User: A tryptophan sits among methionines, leucines and isoleucines on a largely helical patch of an HTH tetR-type domain-containing protein from unclassified Nocardioides. An 85-residue minibinder is modelled against it.

Target: MIADTRASARPARVDSTPVAHHDRNVPKPTRSADAASTSLRERLLKATAVEVSEVGVDGVSLRAIARRIGVSHQAPAHVFGSRRGLLTALATEAVNRMRDETNATAEAARAAGRSGPEVVVAIGLRYIEIALREQALFALASRSEVLDLADPDLVRARDGAWLVLLDAVTDAQAQGWRAGQPTDVVALMCWSMVQGLAVIYRDRLAPEEIANRSPEDLVREITALF

Starting binder: MSAAEFAALSPAEKREVRRERREKFWRLLSLLFRSFAKRAGGGSDDDDDAAGFAKLSSSAKQVILYFLVFYLLMLRDDDDDDDAD

Modelled complex:
Amino acid sequence: MIADTRASARPARVDSTPVAHHDRNVPKPTRSADAASTSLRERLLKATAVEVSEVGVDGVSLRAIARRIGVSHQAPAHVFGSRRGLLTALATEAVNRMRDETNATAEAARAAGRSGPEVVVAIGLRYIEIALREQALFALASRSEVLDLADPDLVRARDGAWLVLLDAVTDAQAQGWRAGQPTDVVALMCWSMVQGLAVIYRDRLAPEEIANRSPEDLVREITALF
Amino acid sequence: MSAAEFAALSPAEKREVRRERREKFWRLLSLLFRSFAKRAGGGSDDDDDAAGFAKLSSSAKQVILYFLVFYLLMLRDDDDDDDAD
Repeated sequence: MIADTRASARPARVDSTPVAHHDRNVPKPTRSADAASTSLRERLLKATAVEVSEVGVDGVSLRAIARRIGVSHQAPAHVFGSRRGLLTALATEAVNRMRDETNATAEAARAAGRSGPEVVVAIGLRYIEIALREQALFALASRSEVLDLADPDLVRARDGAWLVLLDAVTDAQAQGWRAGQPTDVVALMCWSMVQGLAVIYRDRLAPEEIANRSPEDLVREITALF
Repeated sequence: MSAAEFAALSPAEKREVRRERREKFWRLLSLLFRSFAKRAGGGSDDDDDAAGFAKLSSSAKQVILYFLVFYLLMLRDDDDDDDAD
């Protein structure tokens, strides 16, 4: 369990790291330095996402990114420290978006009266949908060797995304589903199935015998096996 | 079969249903492995039937490993249920 969410001792909402930033940032940023810095950082991240999609993670270069948006060739290193720092920041945004979307899916399923196990299935289907929608970023998030895994923002993002699943499994267990089993093992079981399916659909690996089945059909069929 | 229908089964019936489920999942995993091995051989008619795990693409390796983890955890769950007799 991660202790990033300490009780009310955490600082007030002064946060330079929110993802999905601009019109969604509730307090308007202070206009001068913060807005200019956020704009350059966001432009670099957006350009990096495009670059990763076009040439793959291994083909990304800071110079090409700077050239793409017409800034100093030193700007990416100045803002992110390194290629690894830039990729880590991009992966962090992708993981935070995964967390937010899967959490919203879980909340909607609960509001609709779905059972705990149905909430777990809904989260899994959303995970696969995101992987198919953002294939390059999904691949980047899986490339541990090119990321700074100790980066605090990335750690918090991964822990937060994992917690969405843990909470859903906990709720499902409270309703009798796999209640006598360790929550983290059940969550790992769920994630392993969904991760495998996401890769199958992303990389079009499905054999002919199952190629015509949707991710939803497969998730439900496999879930029914256990 | 619904969760309610499964829960109403006798212990012997539950063991048989679980065995069938494990066999179905293993057949899926075997199908995936054979399909991935065929693609790794370049799709030729001379595909190595003994194509090893090492020849698979990185993505195919990940799928096999994730599903193997799922399968092994499924085996643990079955053992725990049997102990509840």

How do they meet?

Advisor: Binder helix 2 lies against target Leu205, Pro207, Ile222 and Leu225, while helix 4 follows the target helix bearing Trp191. Residues numbered above 85 are always the target's, and substitutions are always the binder's. All structures and binding changes here are computed, with no measurement to confirm them.

User: Binder Leu32 touches Ile200 and Pro207, and Asp77 forms a salt bridge with Arg178. Describe the change in predicted affinity from L32I+D77E.

Advisor: Predicted affinity falls. No reliable pose emerges, so contacts cannot explain it. Both substitutions keep their chemistry but alter shape or reach.

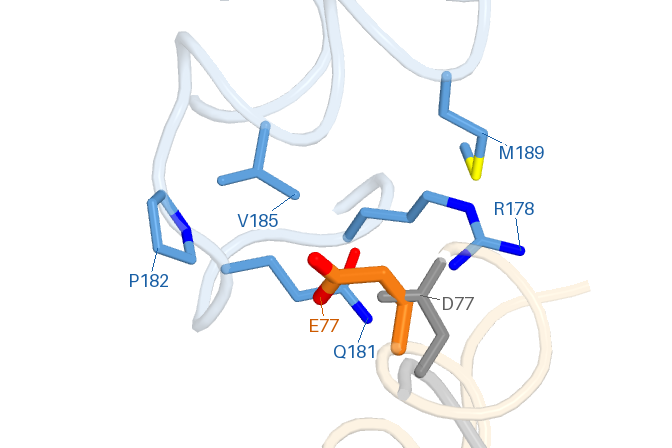
D77E near target Arg178 and Gln181, with the old side chain gray, the new one orange and target residues blue. In every panel, a dashed line is a polar contact in that particular model; a bond that most other predictions lack is treated as absent in the text.

User: Leu28 rests on Ile222, and Ala60 grazes Leu205. Is L28I+A60V neutral for binding?

Advisor: No, it is predicted to be highly detrimental, and the binder's placement is uncertain. Both new residues are beta-branched, which may suit these helices poorly.

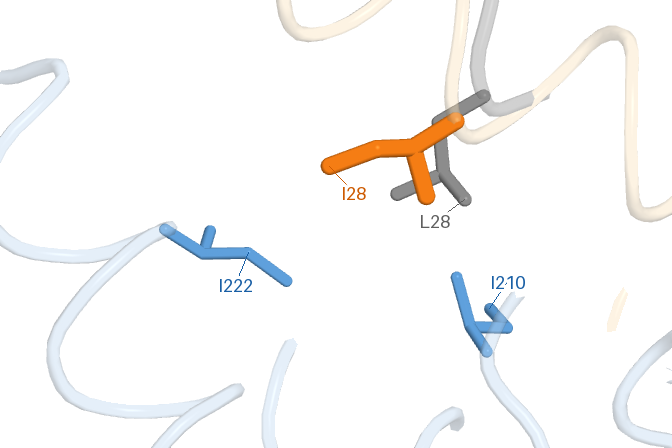
L28I beside target Ile210 and Ile222.

User: Leu73 meets Leu188 and Met189. Would L28I+L73V bind better or worse than the running best?

Advisor: Worse, by prediction, with no dependable structure. Valine may fall short of those hydrophobic partners, though its effect cannot be separated from that of L28I.

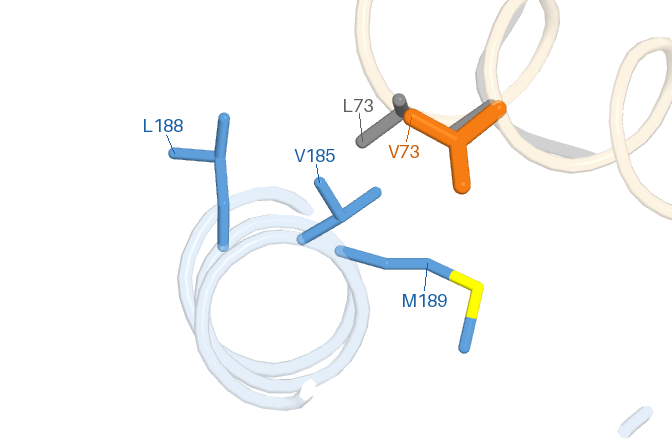
L73V beside target Val185, Leu188 and Met189.

User: L28K+D81E changes the leucine on Ile222 and an aspartate that brushes Gln181. Would you expect it to destabilise the complex?

Advisor: Yes, strong destabilisation is expected. The pose is unresolved, but placing a charge against Ile222 is a plausible cost.

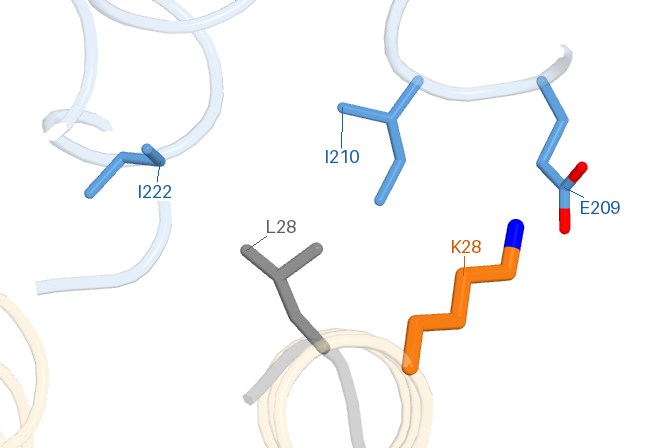
L28K near target Glu209, Ile210 and Ile222.

User: Tyr66 lies against Trp191, Ser192, Gln195 and Gly196, and Leu32 against Ile200 and Pro207. What's the binding outcome of L32A+Y66V?

Advisor: A large predicted reduction, without a trustworthy pose. Shrinking both side chains probably removes packing from both helices.

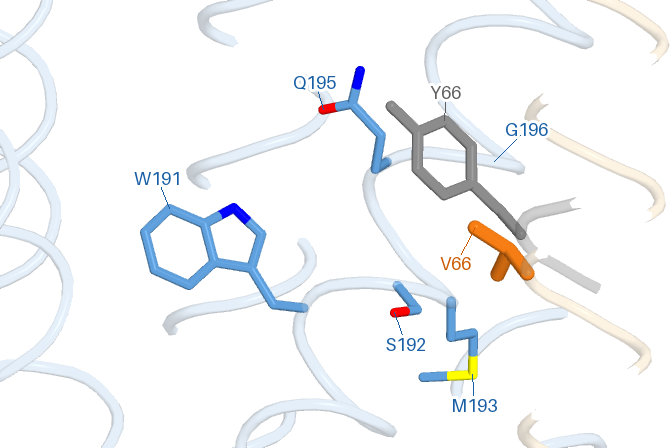
Y66V near target Trp191, Ser192, Gln195 and Gly196.

User: Y66H+D77A replaces that tyrosine and the aspartate paired with Arg178. How does predicted affinity change?

Advisor: It rises, making this the running best. His66 keeps contact with Trp191 and Gln195. Ala77 hardly reaches the target, but binder Asp78 takes over the salt bridge, and Arg39 shifts a backbone hydrogen bond from Arg204 to Leu205. A smaller ring may suffice while the neighbouring acid covers for Asp77, but neither substitution can be credited alone.

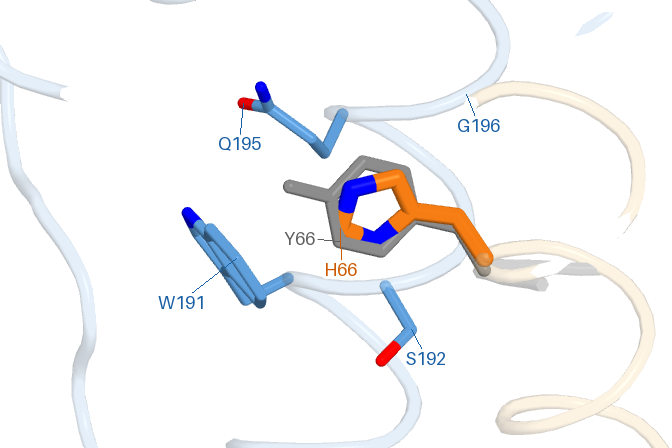
Y66H beside target Trp191 and Gln195.

User: Phe67 nestles among Met193, Gly196, Leu197 and Ile200. Is adding F67L neutral?

Advisor: No, it is computed to be very detrimental. No clear pose results. Gly196, lacking a side chain, probably leaves a hollow that a flat ring fills better than leucine.

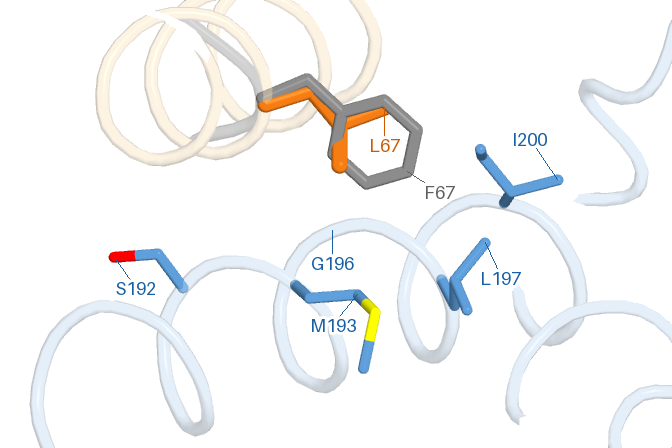
F67L among target Met193, Gly196, Leu197 and Ile200.

User: Arg39 hydrogen-bonds to the backbone of Leu205 and Ala206, and Leu28 still meets Ile222. Would L28I+R39W bind better or worse than the running best?

Advisor: Far worse in the prediction, with uncertain geometry. Tryptophan probably cannot reproduce arginine's bonds to that loop, though L28I may contribute too.

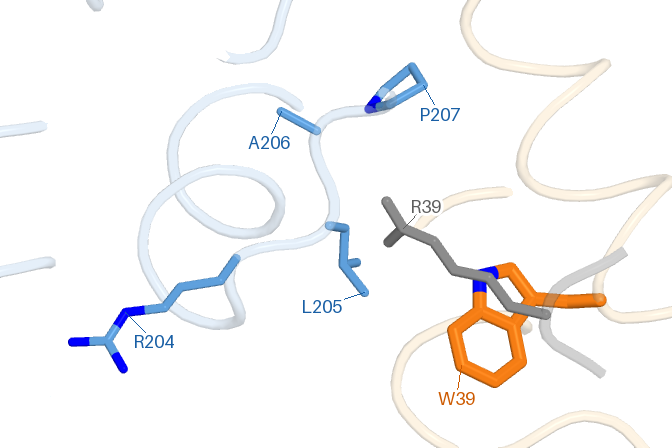
R39W, laid onto the earlier design's pose, near target Arg204, Leu205, Ala206 and Pro207.

User: Arg21 leans on Leu225, and Phe36 on Leu205. Would you expect R21G+F36R to destabilise the complex?

Advisor: Yes, severe destabilisation is predicted, and no arrangement is convincing. Glycine may loosen the helix, while arginine brings charge to a hydrophobic contact.

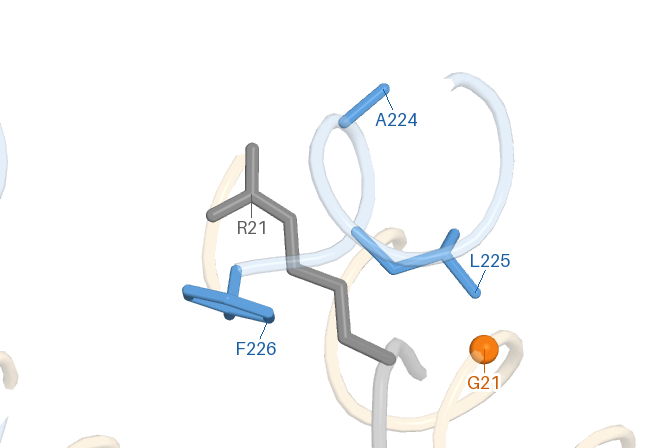
R21G near target Ala224, Leu225 and Phe226.

User: Leu73 now touches Val185, Leu188 and Met189. What's the binding outcome of L73F?

Advisor: A predicted reduction. Phe73 keeps those partners, but binder Met74 loses Met189 and Asp78 loses its salt bridge. The larger ring may nudge this end of the helix away.

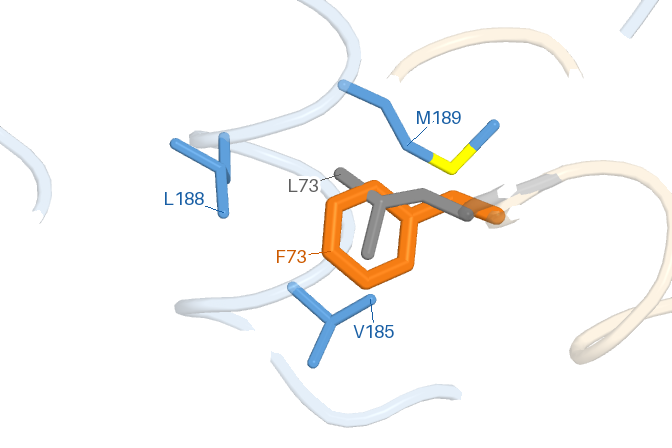
L73F against target Val185, Leu188 and Met189.

User: Ser59 hydrogen-bonds to Asp203. Describe the change in predicted affinity from S59R.

Advisor: It falls sharply, leaving no reliable pose. Although arginine complements the target's charge, it may be too long for the space serine occupies.

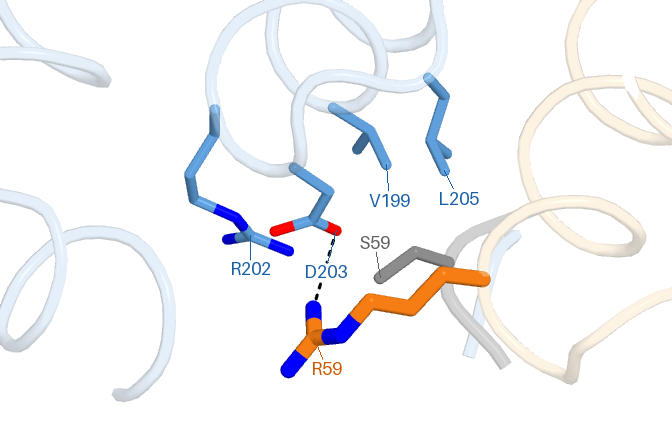
S59R near target Arg202 and Asp203.

User: Ala3, in helix 1, skims Gly176 and Trp177. Is A3S neutral?

Advisor: Yes, it is predicted to be about neutral, and it is not carried forward. Ser3 makes the same glancing contact, probably too marginal to matter.

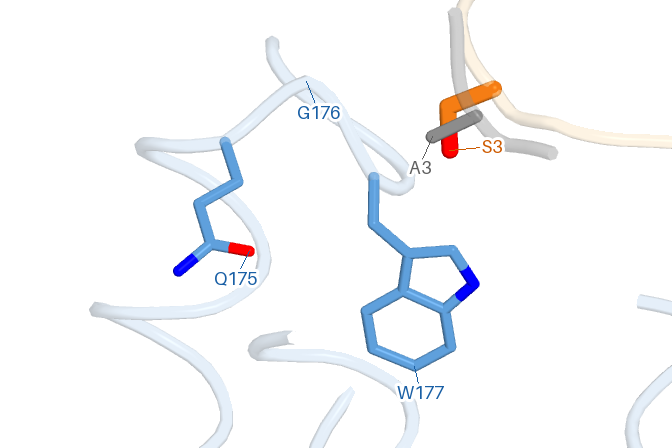
A3S near target Gly176 and Trp177.

User: Val63 sits against Val199 and Ile200. Would V63F bind better or worse than the running best?

Advisor: Much worse, as modelled. The pose is undetermined, but a ring probably overcrowds the closely packed helices.

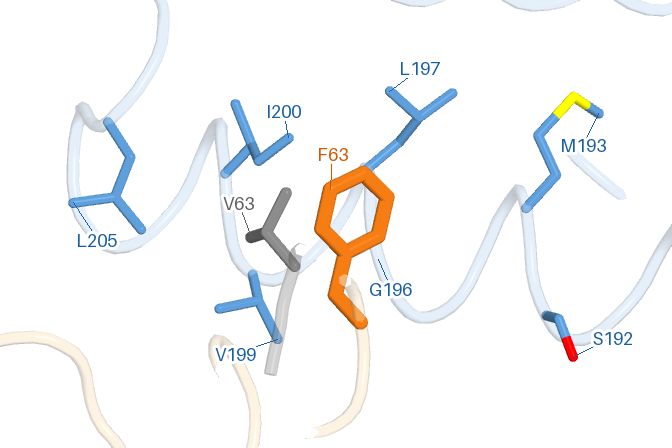
V63F near target Gly196, Val199 and Ile200.

User: Gln62 only brushes Val199 and Arg202, and Leu65 has no lasting target contact. Would you expect Q62E+L65R to destabilise the complex?

Advisor: No, stabilisation is predicted, and both join the running best. Glu62 hydrogen-bonds to Gln195 and rests on Val199, Arg65 has no steady partner, and Met74 moves from Met189 to Leu225. The new bond may help, as may replacing an apparently exposed leucine, but this trial cannot separate them.

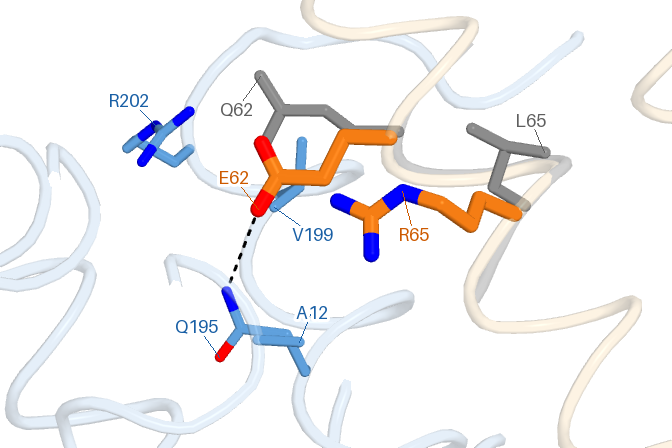
Q62E+L65R with target Gln195, Val199 and Arg202.

User: Phe36 covers Leu205, while Arg76 makes no consistent contact. What's the binding outcome of F36N+R76L?

Advisor: A reduction in predicted binding. Asn36 hydrogen-bonds to the Leu205 backbone, Leu76 grazes Val185, and helix 4 gains some packing. However, Arg39 stops packing against Leu205, Glu62 loses its hydrogen bond, and Met74 returns from Leu225 to Met189. A polar bond may not repay the lost cover on Leu205.

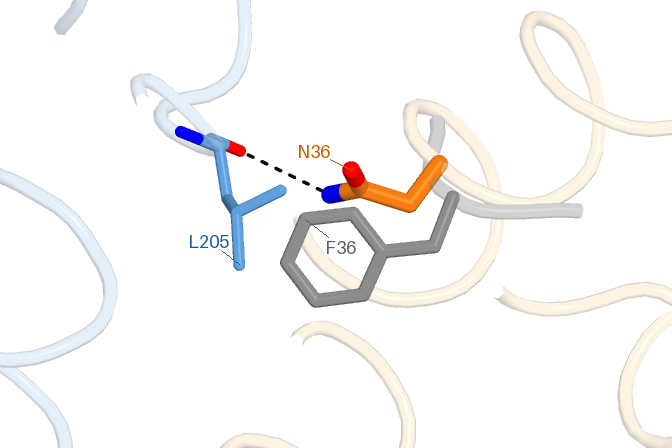
F36N beside target Leu205.

User: Phe70 contacts Met189, Met193, Ile222 and Phe226. How does predicted affinity respond to F70S?

Advisor: It rises, and F70S enters the running best. Ser70 hydrogen-bonds to the Met189 backbone and touches Ser192 and Met193. Binder Phe25 gains Phe226, Val69 gains Ser192 and Leu73 regains Val185, although Leu31 leaves Pro207, Met74 leaves Leu225 and the Glu62 hydrogen bond goes. Removing the ring may let the surrounding residues settle closer.

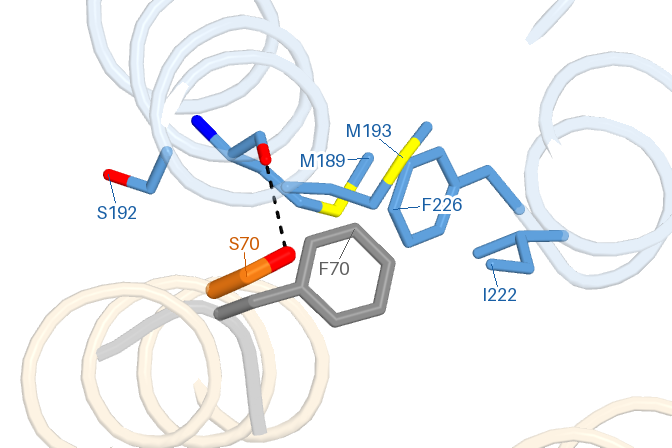
F70S near target Met189, Ser192, Met193, Ile222 and Phe226.

User: Leu28 still touches Ile222, and Ser59 bonds to Asp203. Is L28M+S59W neutral?

Advisor: No, the prediction is strongly detrimental, with no credible pose. Crowding at position 59 would fit both this and S59R, though methionine may share the blame.

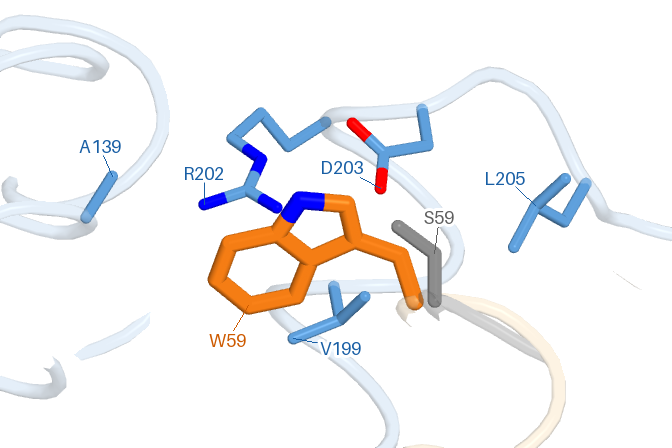
S59W near target Val199, Arg202, Asp203 and Leu205.

User: Which design is best overall?

Advisor: The one carrying Q62E+L65R+Y66H+F70S+D77A. It is predicted to bind far better than the start, with a confidently modelled interface.

Final binder: MSAAEFAALSPAEKREVRRERREKFWRLLSLLFRSFAKRAGGGSDDDDDAAGFAKLSSSAKEVIRHFLVSYLLMLRADDDDDDAD

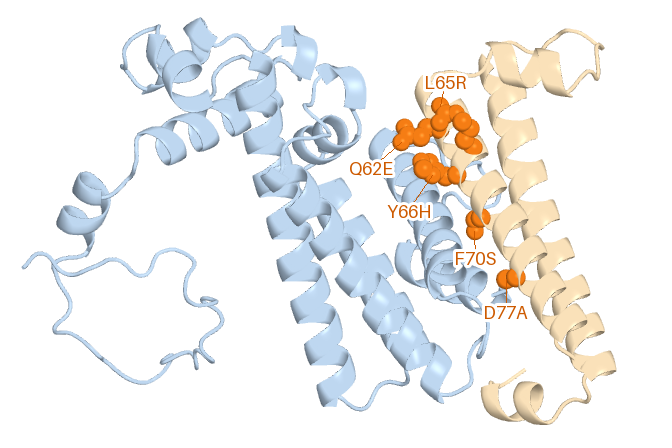
The final complex, with the target pale blue, the binder pale orange and side chains that differ from the start as orange spheres.

User: What does this target want from a binder?

Advisor: The predictions favor closely fitted side chains on helix 4: an aromatic Phe67 over Gly196, a compact Val63, a medium-sized Leu73, and small hydrogen-bonding serines at 59 and 70. Single substitutions support each of these. His66 beside Trp191 with Ala77, and Glu62 with Arg65, are supported only as pairs, while Asp78 supplies the acid facing Arg178.

On helix 2, they favor keeping hydrophobic Leu28, Leu32 and Phe36, plus Arg39 for the target's loop backbone, although that evidence also comes from paired substitutions. They disfavor added bulk at 59, 63 and 73, and losing the ring at 67. Even on this hydrophobic surface, a small side chain can be favored over a large one when its neighbours can make up the packing.